The target is a DUF2200 domain-containing protein from Sphingobacteriaceae.

Target sequence: MDNTRVYKMSFAGVYPHYIQKAEKKGRTKAEVDEIIYWLTGYDEDALQQHLDDKTNFETFFAQAPQINPNVSKITGVICGYRVEEIEDKLMQKIRYLDKLVDELAKGKTMEKILRK

Starting binder: GKKTYKEIIKELFEELFQAQNNDEENSIKHFYEFSLLVIEAFKVMPGRKEALAKLKQALSKIPNEDTAVIQAYILELQFFDLIDELEEEEAANQ

Modelled complex:
């Protein structure tokens, strides 16, 4: 299974969609950014630099300081995939982000989204 | 068994993202063909006329062929959001 086309997408190309999806449901850009920080270990300056550089998803996740170890607690479906069953680890990380933003848009509290 | 519309759409997006042909011209063709297949598959779903109109509007806002994969990825996310909303409405009305 070759997902190279997805991995070469710029993170900045998709990021506005995450913001729009959240804001449409009364949630905020700050909450989306907090999900990203939780998932990747990036801070605000690092995230902005990747946005400015149009870093692709592959590099974005490869350079993440720490993928949160509690991602193993993320379960459920996004776009017809059960995230816990995705075999390709990079694709799984991308779908984790999709899933967490979906939970935000569906009204889940940040305490429940950011698995402890 | 008979495939659900969600399974059909999932499989169409999977085909779009599989890199069997990487040249730019074929990527543009695949995006347009895929968009047409999604529209046609969605039309056979009863009671989905408003969601189809929103999907067509979203597709019309994708102007740049160089970003076709990004646009298709966003379309997948938006399409499944619409499906989820429709399923929630149906469950609430039963």

All structures and binding outcomes described here are computed predictions, not laboratory measurements.

Problem: Binder Gln20 in helix 1 and Leu36 in helix 2 have no lasting contact with the target. What do Gln20→Met and Leu36→Lys do?

Solution: The modelled interface improves greatly, and this variant becomes the current lead. Met20 takes over from binder Leu16 in making a backbone hydrogen bond to target Arg5, while binder Asn21 gains hydrogen bonds to target Asp2 and Arg5. Lys36 stays unengaged. Better seating of helix 1 may explain the gain, though neither replacement is tested alone.

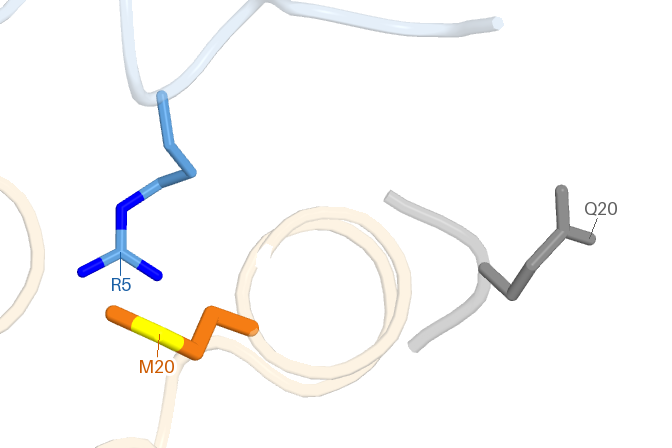
Gln20→Met beside target Arg5, with the old binder laid onto the new pose; the old side chain is gray, the new one orange and target residues blue. These views use one predicted model apiece and draw its polar contacts as dashes; the discussion ignores those that don't recur across predictions.

Problem: The backbone of binder Met20 bonds to target Arg5, while binder Lys56 in helix 3 has no regular partner. How do Met20→Gln and Lys56→Glu fare?

Solution: They are predicted to destabilize the complex severely. Gln20 only grazes target Asp2, and binder Asn21 loses its hydrogen bonds. This supports a role for methionine in positioning its neighbor, although the charge reversal may contribute.

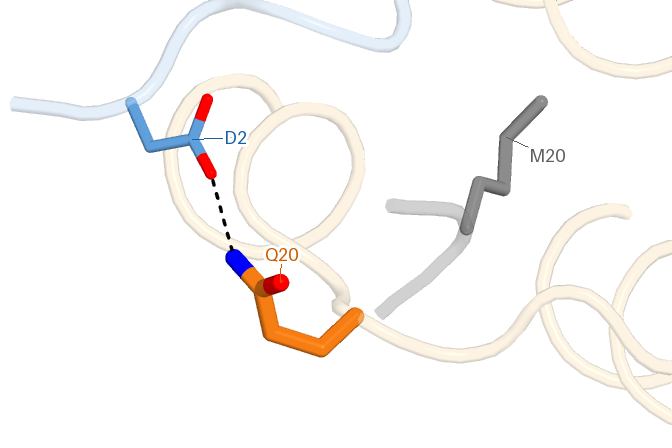
Met20→Gln near target Asp2, with the old binder laid onto the new pose.

Problem: In binder helix 1, Lys10 rests against target Gly80 and Tyr81, and Glu14 touches target Met1 and hydrogen-bonds to Tyr81. What follows from Lys10→Asn and Glu14→Ile?

Solution: The variant is inferior by the score. Asn10 bonds to the backbone of target Cys79, and Ile14 retains only target Met1. Both positions let go of target Tyr81, a likely cause.

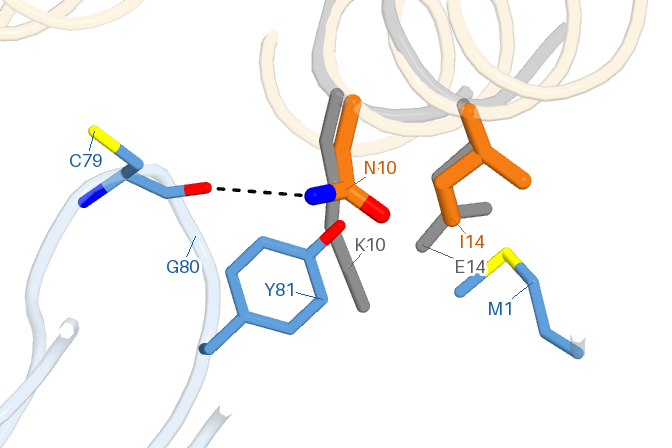
Lys10→Asn and Glu14→Ile with target Met1, Cys79, Gly80 and Tyr81.

Problem: Binder Asn21 hydrogen-bonds to target Asp2 and Arg5, and binder Glu88 in helix 4 brushes target Lys106. What happens with Asn21→Leu and Glu88→Leu?

Solution: The modelled interface deteriorates sharply. Leu21 scarcely reaches target Asp2 and Arg5, Leu88 has no stable partner, and binder Glu85 loses its salt bridge to target Lys25. Leucine's side chain cannot hydrogen-bond, so it probably suits these polar surroundings poorly.

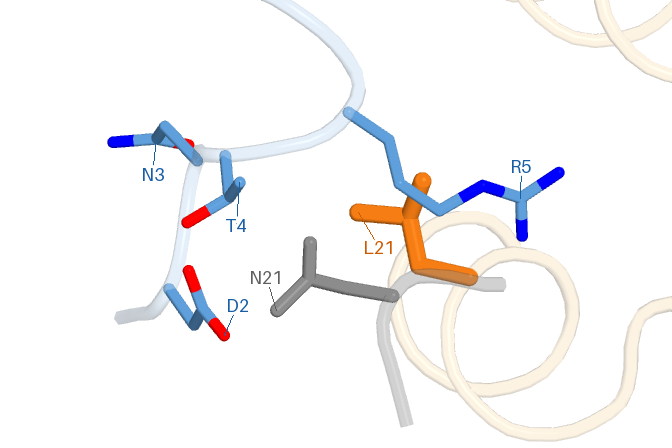
Asn21→Leu with target Asp2, Asn3, Thr4 and Arg5.

Problem: Binder Asn21 still bonds to target Asp2 and Arg5, and Leu77 in binder helix 4 lies against target His17 and Asp98. How do Asn21→Gln and Leu77→Ala compare?

Solution: The pair is computed to be favorable and is carried forward. Gln21 meets target Asn3, while Ala77 only skims target His17 and Cys79. Binder Asp66 gains a salt bridge to target Arg5, and binder Phe80 reaches target Gly80. These gains may outweigh the packing lost around target His17.

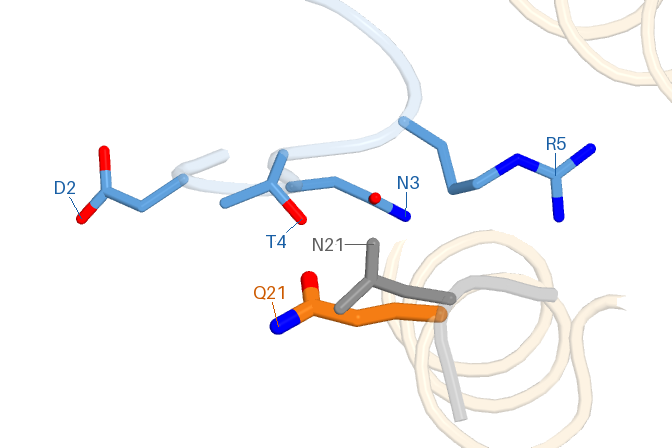
Asn21→Gln alongside target Asp2 through Arg5.

Problem: Binder Glu14 bonds to target Tyr81. Tyr73, in binder helix 4, nestles against target Val6 and Met9 and hydrogen-bonds to target Arg95 and Asp98. What is the effect of Glu14→Arg and Tyr73→Ala?

Solution: By the model, this variant is far less likely to bind. Ala73 keeps only target Met9, and Arg14 trades target Tyr81 for Met1. Losing tyrosine's broad ring and hydroxyl is plausibly costly, but its share cannot be separated from that of Arg14.

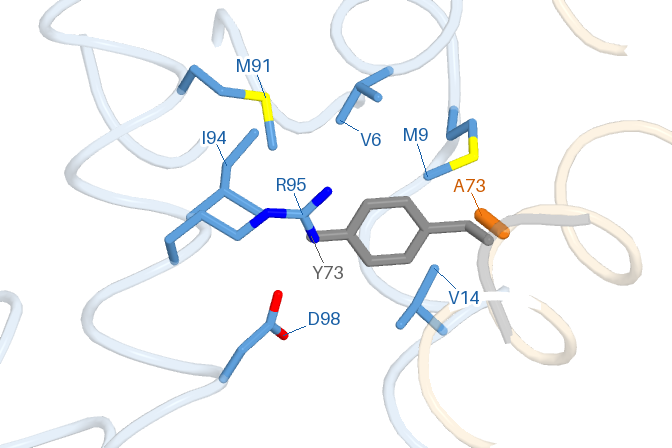
Tyr73→Ala among target residues including Val6, Met9, Arg95 and Asp98.

Problem: Binder Leu59 in helix 3 lacks a lasting target contact, and binder Ala77 lightly touches target His17 and Cys79. What comes of Leu59→Lys and Ala77→Leu?

Solution: Together they are predicted to stabilize the complex, and both enter the current lead. Leu77 fits against target His17, Cys79 and Asp98, while binder Ile74 and Gln78 gain contact with target Val14 and His17, respectively. Lys59 remains unengaged. Leucine probably fills space that alanine leaves open, so the earlier gain may have come despite Ala77.

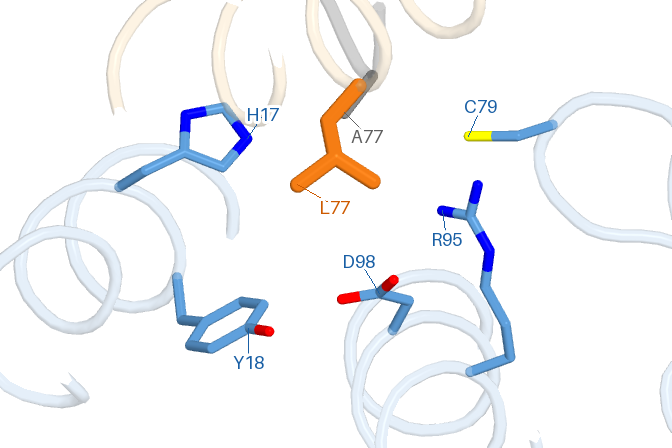
Ala77→Leu with target His17, Tyr18, Cys79, Arg95 and Asp98.

Problem: Binder Lys10 lies along target Gly80 and Tyr81, bonding to the glycine's backbone. Asp81 in binder helix 4 forms a salt bridge with target Lys21 but sits near target Asp102. What do Lys10→Pro and Asp81→Val do?

Solution: They are computed to be highly unfavorable. The model cannot place the binder reliably, so new contacts are unknown. Proline may distort helix 1, and valine has no charge to offer target Lys21.

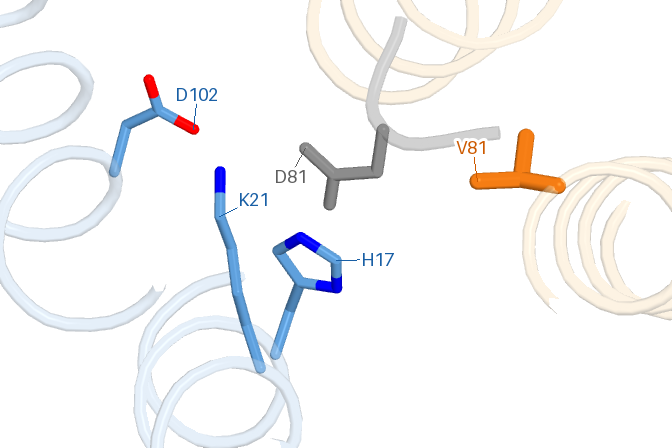
Asp81→Val with target His17, Lys21 and Asp102, the variant laid onto the earlier design's pose.

Problem: Binder Lys10 engages target Gly80 and Tyr81, and Ile70 in binder helix 4 covers target Met9 and Gly13. How do Lys10→Glu and Ile70→Val fare?

Solution: The modelled interface deteriorates markedly. Val70 keeps both partners, but Glu10 disengages. Binder Glu14, Phe17 and Gln21 also lose interactions, despite new ones at binder Ile62 and Pro63. Glutamate cannot donate a hydrogen bond to a backbone carbonyl as lysine can, which may loosen helix 1.

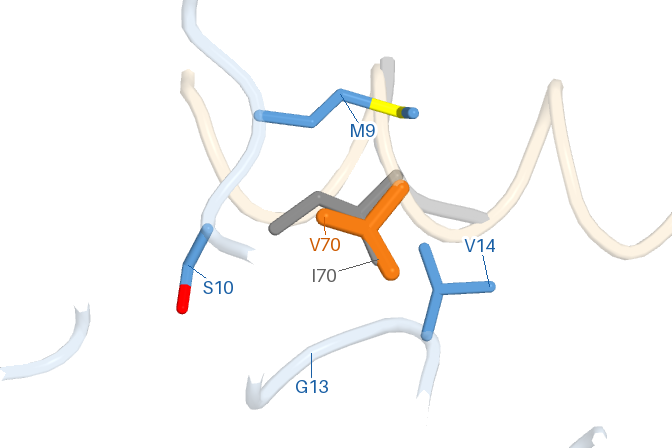
Ile70→Val with target Met9, Ser10, Gly13 and Val14.

Problem: Binder Gln18 in helix 1 now has no regular partner, while binder Ile70 covers target Met9 and Gly13. What if Gln18→Tyr accompanies Ile70→Val?

Solution: The score is essentially unchanged, and the current lead stays. Tyr18 finds no partner, and Val70 preserves the packing. Valine thus seems tolerated, pointing to Lys10→Glu as the main liability in the preceding variant.

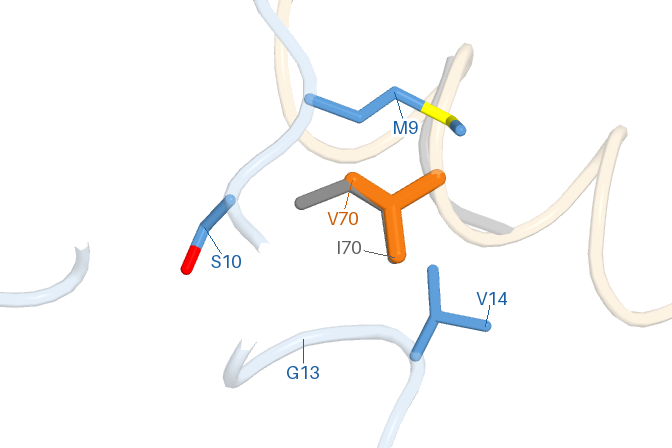
Ile70→Val beside target Met9 and Gly13 and their neighbors.

Problem: Binder Val44 lies in a loop without lasting target contact. Glu76 in binder helix 4 touches target Cys79 and forms a salt bridge with target Arg95. What follows from Val44→Asp and Glu76→Gln?

Solution: Predicted stability is about the same, and neither is kept. Asp44 stays unengaged, while Gln76 still touches target Cys79 and hydrogen-bonds to Arg95. A neutral polar partner apparently suffices for this arginine.

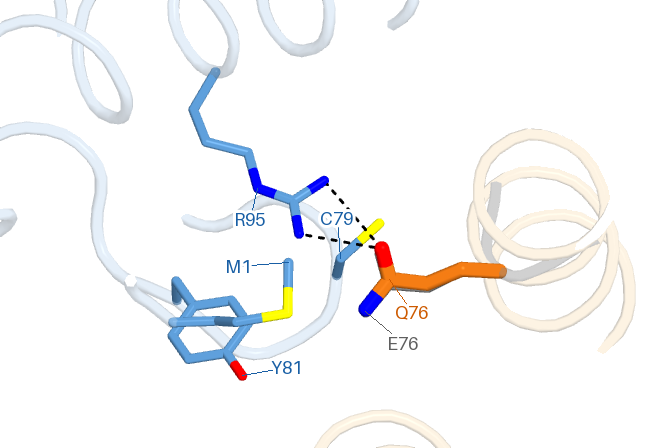
Glu76→Gln with target Met1, Cys79, Tyr81 and Arg95.

Problem: Neither binder Ile39 in helix 2 nor binder Gly47 in a loop consistently touches the target. What happens with Ile39→Glu and Gly47→Lys?

Solution: The pair is computed to be roughly neutral and is not adopted. Neither new charge engages the target, which probably explains the indifference.

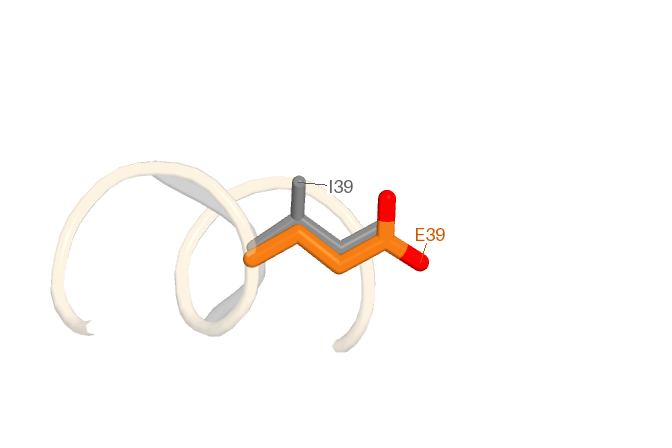
Ile39→Glu, with no target residue near enough to draw.

Problem: In binder helix 4, Glu76 pairs with target Arg95, and Asp84 pairs with target Lys106 near the like-charged target Asp102. How do Glu76→Gln and Asp84→Glu compare?

Solution: The variant is about level with the current lead by the score, so the lead stands. Gln76 again hydrogen-bonds to target Arg95, and binder Glu24 gains a backbone bond to target Arg5. Glu84 keeps both the salt bridge and the nearby like charge, so the longer acid seems to change little.

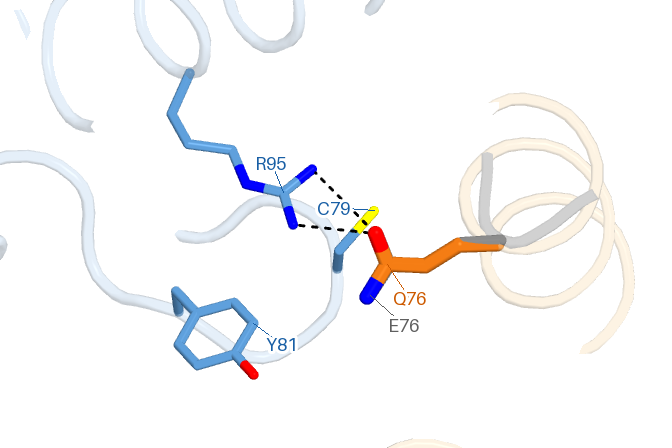
Glu76→Gln beside target Cys79, Tyr81 and Arg95.

Problem: Binder Gln21 now bonds to the backbone of target Thr4 and Arg5, and binder Glu24, in a loop, leans on that arginine. What comes of Gln21→Lys and Glu24→Gln?

Solution: By the model, binding is about equally likely, and neither is retained. Gln24 keeps its contact, while Lys21 merely brushes target Asp2 through Arg5. The hydrogen bonds of binder Gln21 appear dispensable here, at least with another polar residue in its place.

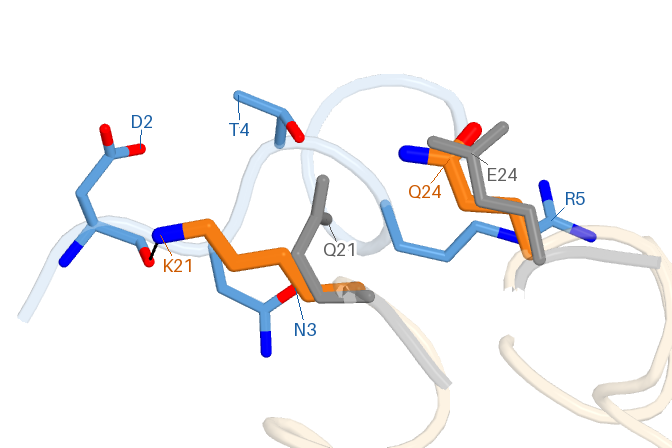
Gln21→Lys and Glu24→Gln with target Asp2, Asn3, Thr4 and Arg5.

Problem: In binder helix 4, Val69 sits against target Arg5 and Met9, and Glu88 grazes target Lys106. What do Val69→Trp and Glu88→Tyr do?

Solution: They are predicted to destabilize the complex greatly. Trp69 meets target Val6, Tyr88 has no stable partner, and the binder shifts, losing helix 1 interactions with target Thr4, Val6 and Gly80. Tryptophan is probably too bulky for the space valine occupies, though it is not tested alone.

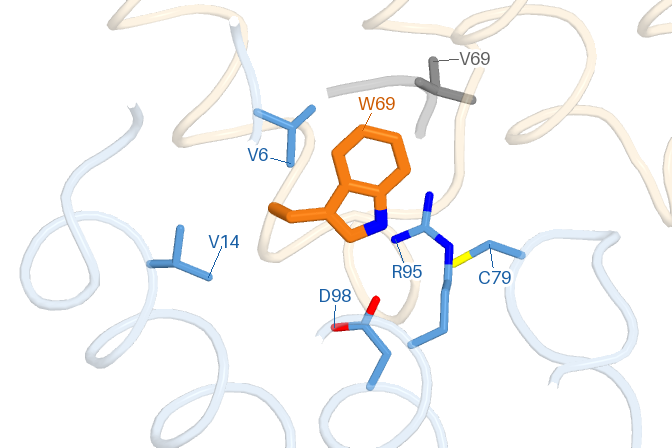
Val69→Trp with target Val6, Val14, Cys79, Arg95 and Asp98, the old binder laid onto the new pose.

Problem: Binder Lys10 engages target Gly80 and Tyr81. Binder Tyr73 contacts target Val6, Met9, Val14 and Met91 and hydrogen-bonds to target Arg95 and Asp98. What is the effect of Lys10→Arg and Tyr73→Leu?

Solution: This variant is inferior by the score. Leu73 retains target Val6, Met9 and Val14 but loses Met91 and the hydrogen bonds. Arg10 bonds to target Cys79 and Tyr81, yet brings its positive charge near target Arg95. The missing hydroxyl, the repulsion or both could be responsible.

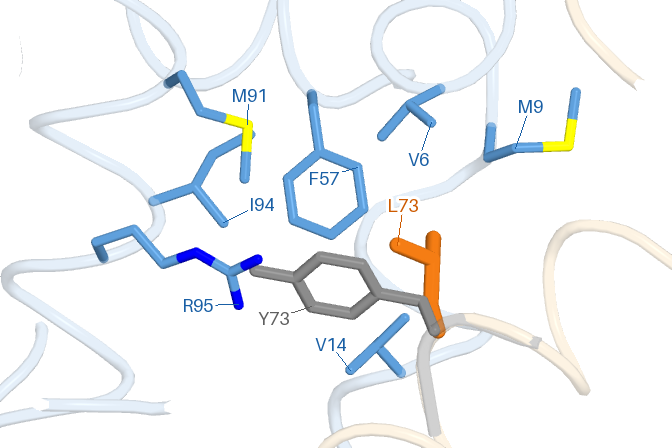
Tyr73→Leu among target residues including Val6, Met9, Val14, Met91 and Arg95.

The best design overall carries Gln20→Met, Asn21→Gln, Leu36→Lys and Leu59→Lys. It is far superior to the start by the score, and its interface is predicted with confidence.

Final binder: GKKTYKEIIKELFEELFQAMQNDEENSIKHFYEFSKLVIEAFKVMPGRKEALAKLKQAKSKIPNEDTAVIQAYILELQFFDLIDELEEEEAANQ

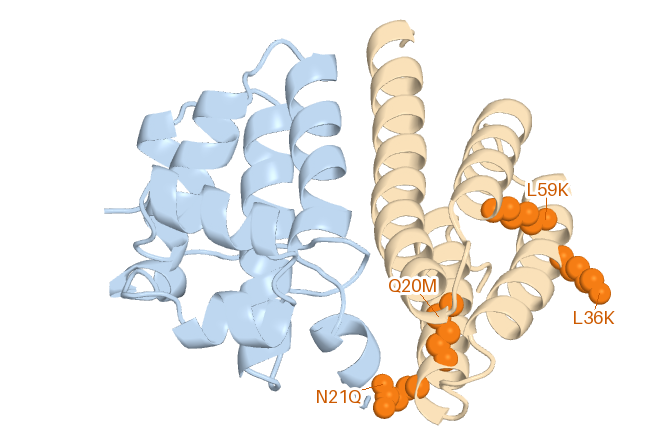
The final complex, with the target pale blue, the binder pale orange and side chains that differ from the start as orange spheres.

The predictions favor a binder whose helix 4 carries the center of the interface, although paired replacements make each preference an inference. Binder position 73 suits tyrosine, which combines hydrophobic packing with hydrogen bonds to target Arg95 and Asp98. Around it belong modest aliphatic side chains: valine at 69, isoleucine or valine at 70, and probably leucine at 77. Glutamate or glutamine at binder 76 serves target Arg95, and acids at binder 81 and 84 meet target Lys21 and Lys106.

On binder helix 1, the predictions favor Lys10 and Glu14 facing target Gly80 and Tyr81, and a polar residue at binder 21 near the target's N-terminus. Methionine at binder 20 may help indirectly, since it has no lasting contact in the final model. The changes to avoid are those seen in unfavorable variants: replacing the binder's Lys10, Glu14 or Tyr73, adding great bulk at 69, or making 21 or 81 hydrophobic.